# A minibinder against the monoamine regulon transcriptional regulator

The target was the monoamine regulon transcriptional regulator of Klebsiella aerogenes.

Target sequence: MSALLKASRNDAIIARCLQTISQLIPLTSAVFYRVNNRLKPENYILHNISDNTHQQYLENFQPLDPLLPSHFSHQNTTVAAMTPRLCDRNRHYYHEFMLPNNVRDMTEIFIRRERRIVAGISLMRDVPFSSEERQRAQAVLPLVELAIRDCLQEEDDLPAILTAKEREIVGMVREGASNKLIARQLDISLSTVKTHLRNIFAKTEVVNRTELVSRTWMPAAQRTLHL

Starting binder, the initial reference: MMDRTIVDSDGSVIHTFTLDDLTEDELLDYFIDTVGIDPDDYFLYFVIDRDGQEAVIAISADESRTYRARYRRRR

Folding the sequences together gives this model.
Amino acid sequence: MSALLKASRNDAIIARCLQTISQLIPLTSAVFYRVNNRLKPENYILHNISDNTHQQYLENFQPLDPLLPSHFSHQNTTVAAMTPRLCDRNRHYYHEFMLPNNVRDMTEIFIRRERRIVAGISLMRDVPFSSEERQRAQAVLPLVELAIRDCLQEEDDLPAILTAKEREIVGMVREGASNKLIARQLDISLSTVKTHLRNIFAKTEVVNRTELVSRTWMPAAQRTLHL
Amino acid sequence: MMDRTIVDSDGSVIHTFTLDDLTEDELLDYFIDTVGIDPDDYFLYFVIDRDGQEAVIAISADESRTYRARYRRRR
């Protein structure tokens, strides 16, 4: 209940940020995504992108995406865009993925906490973005960062009644760790791990670890918003 | 040509330039024609940093070398 209400509020905040950006910078489509501790995008919010196009991206083109957060982890970059001077890999991405989907240009916005990229926004349309439009994206970014700061806290996604140990165990379950691996990593018995999990399931109102992962840990893998 | 060369903590080399009064196309041409960046071997980006500084960067495919041209637009 509380987690669902918070997720709805967070989506409304993110949608408002995308709406504001679209009023400053005309766009055809946009994507908001979170970036996990391994610099992998997750939890997509899609605007004017079909689920089929997004699935094609994830299955076939994501490794070729020139604007992935991992390319900018060691930079101080907050706004990035391709140039018209494309290497072979970027020409392939442009011709095989972007053009068939009516995308002629992309501008990526990286949202950082401290120095780490924690979220991104892709802006897409069928005509090039100008340098002035990229500057508008940069100019509004501090307000976007402030507005979504609380939306992006990982530990705020867990019930407040979990102990520090229980939160640690949930993190490992989230990453697919077995009970035996959890016991080894935490230097506790397997029976103690099981006791912690029962307490976690009771506190999070789930019945098993599969439900724990699906209901209390992850927002939906993708959602579509109409701006 | 080059204002500064920095070796980052991971061993990558960063060459930084400051250029004035060029359009974005002229900056790209400078990278290709003067610096000698082969656009087939480098990823070229328009970027803006946290402080609002505009630049063009060229990153080699193995990320071992970066060219960065900071640009000031006339208003």

All structures and effects on binding are a computational model's presumably reasonable guesses, not measurements.

## The binder's strand 3 and its flanking loops

The first mutant changed L to V at position 28, R to A at 50 and E to L at 54, and ranked about the same as the reference, which was kept. Binder A50 lost the salt bridge to target E145 but retained backbone hydrogen bonding with target N76, suggesting that the arginine was dispensable. Binder V28 no longer reached target P84, while L54 lay against target Q135 without hydrogen bonding.

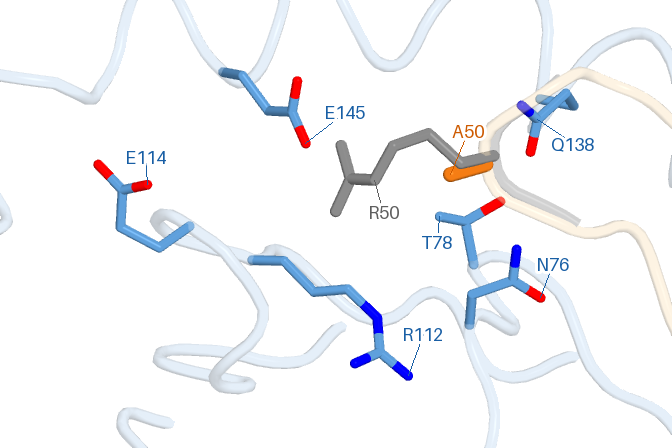
R to A at position 50 near target N76, Q138 and E145, with the old side chain gray, the new one orange and target residues blue. The close-ups each come from a single predicted structure, whose polar contacts are dashed; a bond that most other predictions lack is treated as absent in the text.

Replacing D with Y at position 29, F with S at 43, R with Y at 50 and E with N at 54 gave a mutant that ranked far worse. Salt bridges to target R85 and E145 disappeared, binder position 43 traded aromatic packing for a hydrogen bond to target R89, and the binder shifted. Removing the acid opposite R85 may have contributed, but was not tested alone.

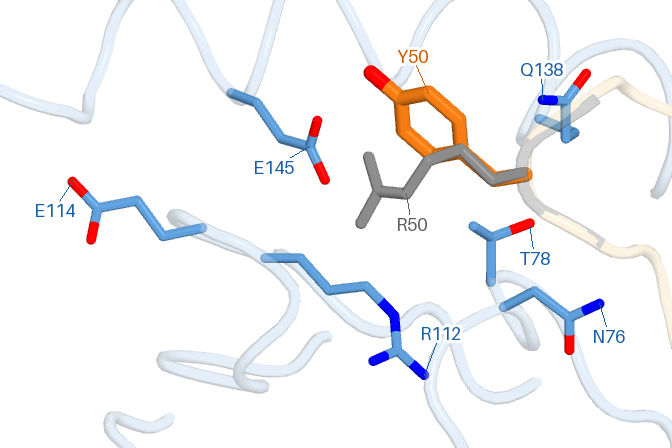
R to Y at position 50, near target N76, T78 and E145.

A mutant with P to F at position 39, F to V at 43 and F to G at 46 also ranked far worse, and could not be placed reliably. Binder F46 had paired with the backbone of target A81 and rested against target T83, P84 and R134. Glycine removes such packing and favors strands poorly, a plausible cause.

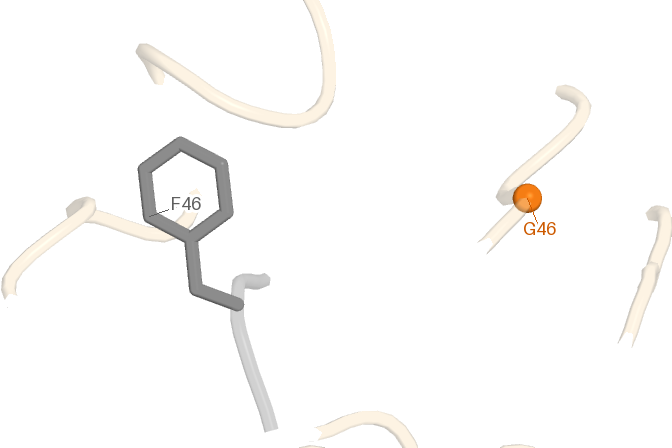
F to G at position 46, with the old binder overlaid on the new pose and no target residue near enough to draw.

With R to A at position 50 and R to K at 73, the ranking hardly moved. Losing the bridge to target E145 was again tolerated. Binder K73 touched target S131 without the former hydrogen bond, and placed its positive charge near target R134 at no evident cost.

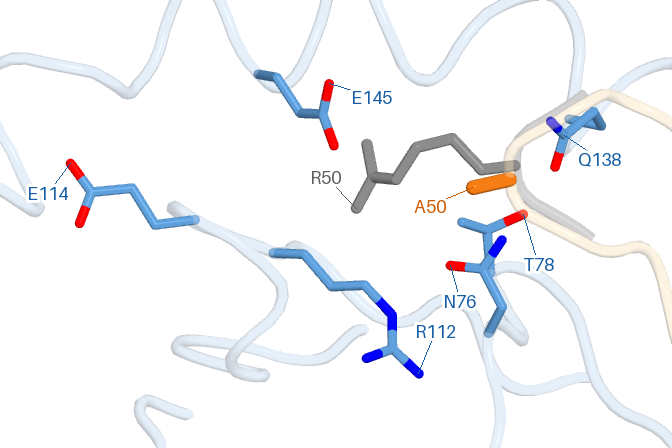
R to A at position 50, beside target N76, Q138 and E145.

Changing Y to F at position 45, R to A at 50 and E to G at 63 likewise ranked level with the reference. Lacking a hydroxyl, binder F45 lost the hydrogen bond to the backbone of target P66, yet still lay against target P66, L67 and F72. The ring probably mattered more than the hydroxyl. Binder position 63 only grazed the target, before and after.

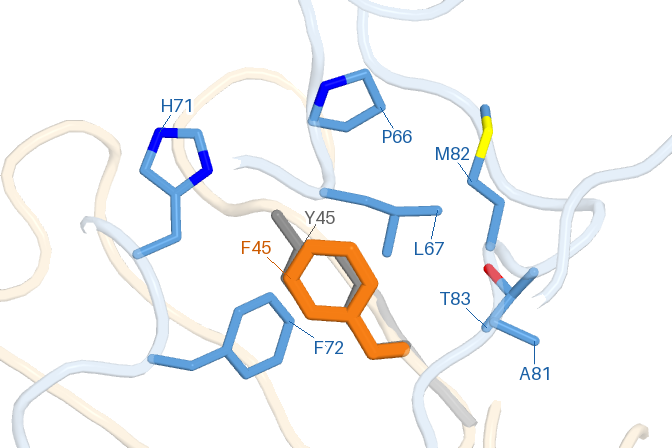
Y to F at position 45, among target P66, L67 and F72.

The next mutant combined P to L at position 39, F to S at 43, R to E at 50 and E to L at 54. It ranked better and became the reference. Binder position 39 exchanged backbone bonding with target C87 for packing against target R85. The hydroxyl of binder S43 hydrogen-bonded to target R89 and N90, suitably polar partners, while E50 lay along target N76 and T78, and L54 against target Q135. No single replacement could be credited, and S43 had also appeared in a far worse mutant.

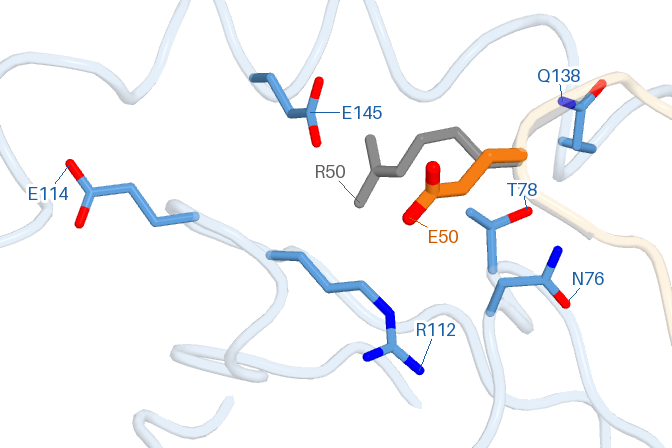
R to E at position 50, near target N76, T78 and R112.

## The binder's sheet and the loop opposite target H71

Replacements of L to F at position 39, I to L at 48, G to N at 52 and Y to E at 71 left the ranking essentially unchanged and were not retained. Binder L48 preserved isoleucine's backbone pairing and its packing against target V79, R134, Q135 and Q138, as expected of a similar aliphatic residue. Several contacts with target R85 were lost, perhaps offset by new backbone bonding between binder L44 and target T83.

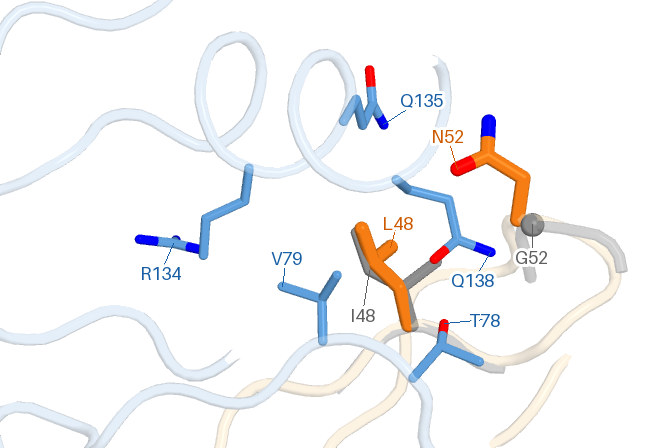
I to L at position 48 and G to N at 52, near target V79, R134, Q135 and Q138.

The mutant carrying E to K at position 63 and R to S at 68 ranked on a par with the reference, which stayed. Binder K63 touched target H71 instead of hydrogen-bonding to it, and S68 lost arginine's bond to target Q75. Neither bond appeared essential.

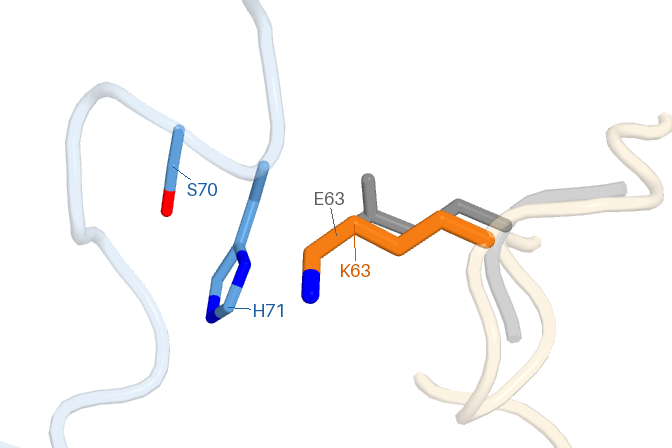
E to K at position 63, beside target S70 and H71.

Changing I to L at position 57 and A to P at 61 ranked slightly better, and both replacements were carried forward. In binder strand 4, L57 settled against target F72 and Q75, which isoleucine had only skimmed. Leucine's different branching may have improved the fit, although P61, still marginal to target R89, could have helped by stiffening its loop.

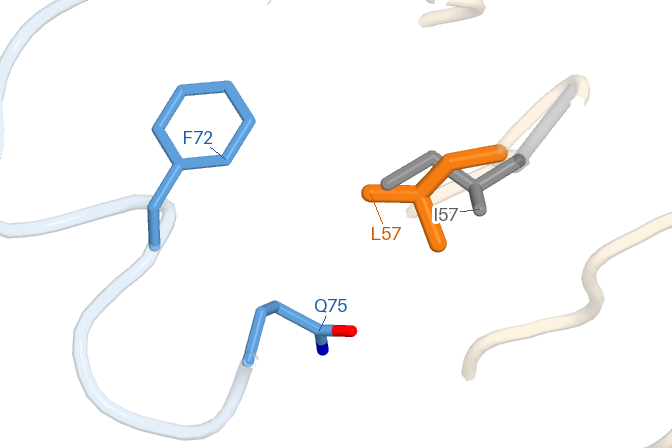
I to L at position 57, facing target F72 and Q75.

With L to V at position 28, L to Q at 44, L to P at 54 and E to L at 63, the mutant ranked far worse. No dependable complex emerged, so new contacts could not be assigned. Binder L54 had lain against target Q135 from strand 4, and proline, lacking a backbone amide hydrogen, may have disrupted that strand.

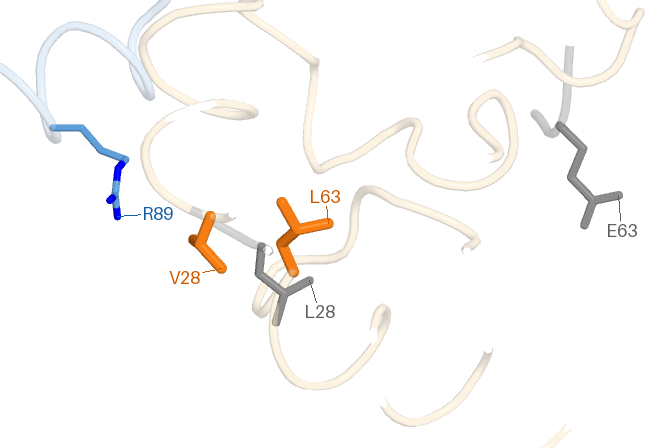
L to V at position 28 and E to L at 63, with target R89 drawn and the old binder overlaid on the new pose.

A mutant with R to L at position 4, Y to W at 42 and E to L at 63 ranked better, becoming the reference. Binder L63 exchanged a hydrogen bond for packing against target H71, whose ring can accommodate a nonpolar neighbor, and binder E50 gained a salt bridge to target R115. Binder L4 made no lasting contact and W42 only brushed target C87. The contacts did not establish which replacement helped.

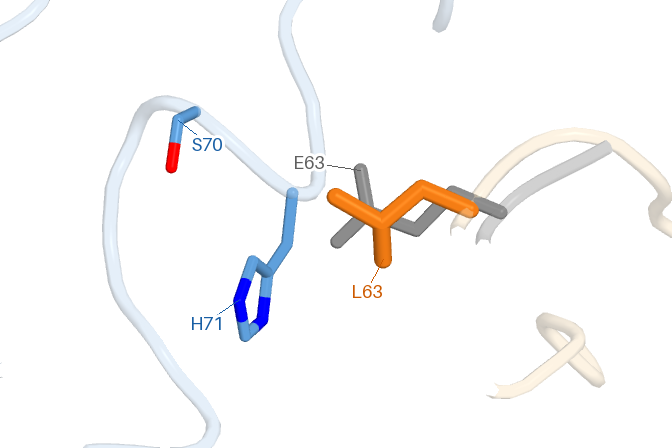
E to L at position 63, beside target S70 and H71.

## The surface around target R85 and the paired strand

Little changed in the ranking with D to E at position 25, D to N at 40 and L to H at 63, and the reference stood. Binder E25 kept the salt bridge to target R85, N40 removed a like-charge pairing with target D88, and H63 hydrogen-bonded to target H71. This seemingly favorable chemistry brought no net gain.

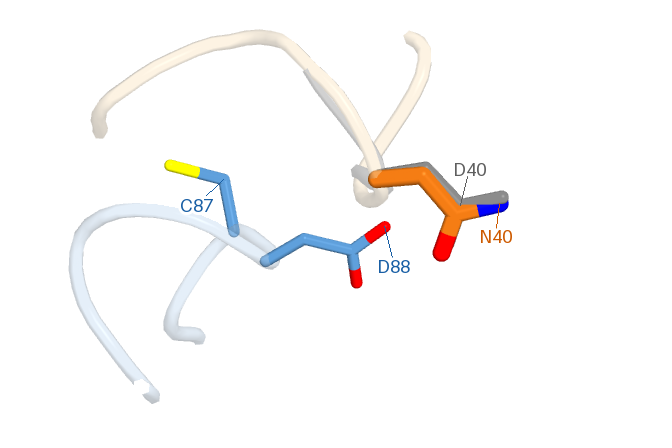
D to N at position 40, near target C87 and D88.

The combination of W to Y at position 42, Y to L at 45, I to R at 48 and D to L at 49 ranked far worse, leaving the binder's placement uncertain. It removed the ring that had met target P66, L67 and F72, and put a positive charge where isoleucine had nestled against target V79 and R134. Either change could have undermined the strand pairing.

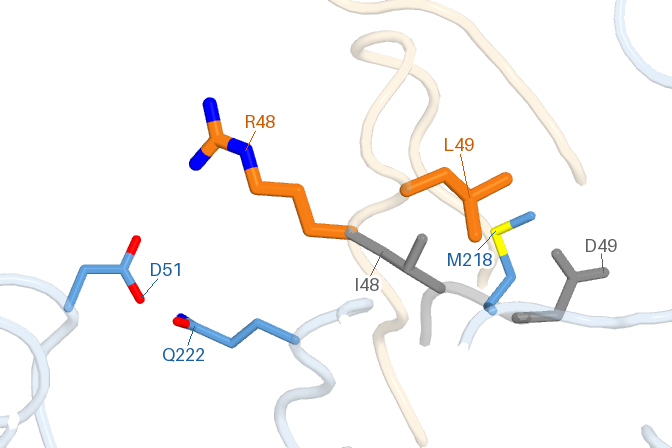
I to R at position 48 and D to L at 49, with target D51, M218 and Q222 drawn and the old binder overlaid on the new pose.

Replacing D with E at position 25, S with D at 43 and R with T at 68 ranked slightly worse. Binder D43 formed a salt bridge with target R89, but binder helix positions 25, 28, 29 and 32 all let go of target R85. Binder T68 also lacked arginine's bonds to target Q75 and T77. These losses apparently outweighed the gains.

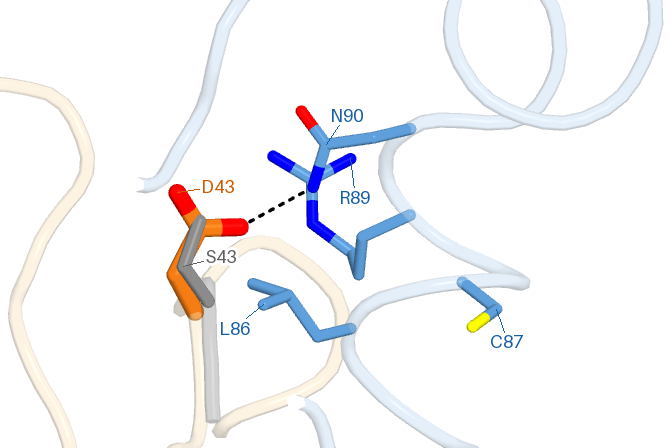
S to D at position 43, among target L86, R89 and N90.

A mutant bearing D to E at position 25, L to E at 39 and E to A at 50 ranked alongside the reference without displacing it. The salt bridge to target R85 passed from binder position 25 to E39, possibly an even exchange. Binder A50 lost the bridge to target R115 but kept its backbone bond to target N76.

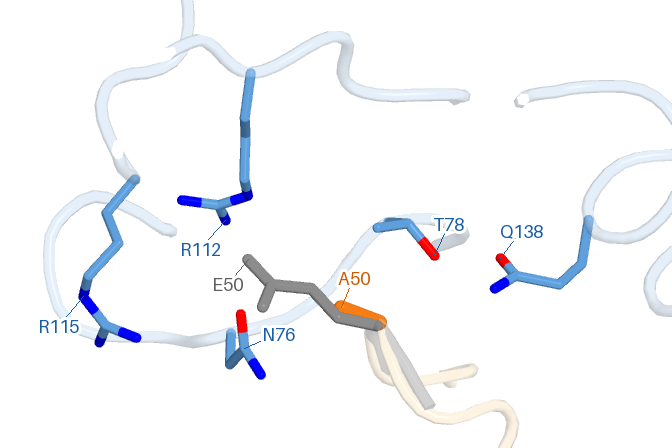
E to A at position 50, near target N76, T78 and R115.

With F to V at position 46 and L to D at 54, the mutant ranked slightly worse. Binder V46, well suited to a strand, stayed paired with target A81 but no longer reached target T83 and P84. Binder D54 swapped packing for a hydrogen bond to target Q135. The missing ring was a plausible, though not isolated, cause.

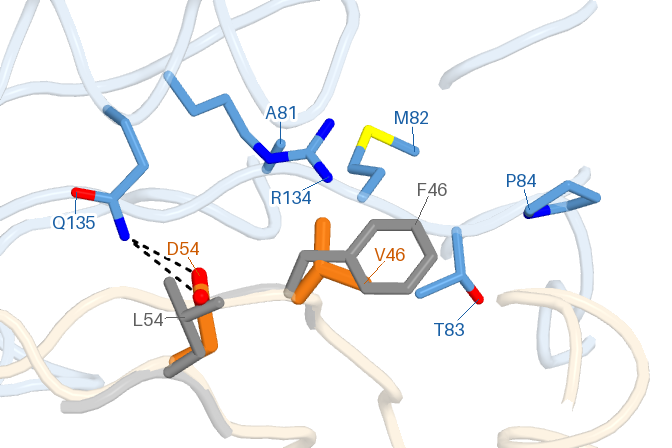
F to V at position 46 and L to D at 54, near target A81, T83, P84, R134 and Q135.

## The interface as a whole

The best design was the reference that acquired L4, W42 and L63, having inherited L39, S43, E50, L54, L57 and P61. It ranked far better than the start, with a confidently predicted interface.

Final sequence: MMDLTIVDSDGSVIHTFTLDDLTEDELLDYFIDTVGIDLDDWSLYFVIDEDGQLAVLAISPDLSRTYRARYRRRR

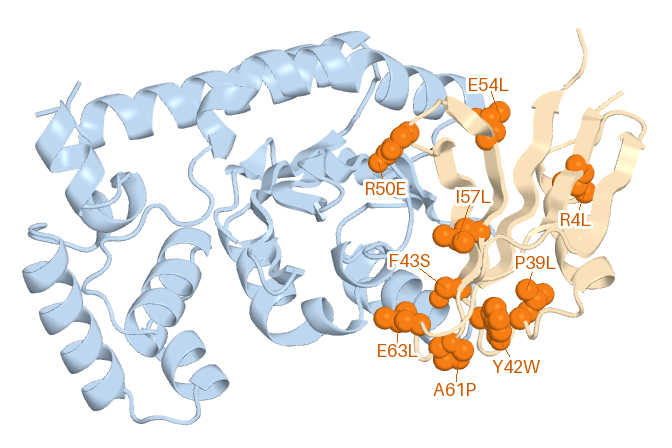
The final complex, with the target pale blue, the binder pale orange and side chains differing from the start as orange spheres.

The predictions favored a binder whose positions 46, 48 and 50 paired through the backbone with the target stretch from N76 to A81. That segment did best with aromatic rings at 45 and 46 and isoleucine or leucine at 48, whereas 50 accepted varied side chains. Around it, the preferred binder had a helix offering acids at 25 and 29 and aliphatic groups at 28 and 32 to target R85. It also placed serine at 43 opposite target R89 and N90, and leucines at 54, 57 and 63 against target Q135, F72 and H71, respectively, although none of these was tested alone.

Judging from combined replacements, the predictions disfavored glycine at binder position 46, proline at 54, arginine at 48 together with loss of the ring at 45, and changes that loosened the helix from target R85.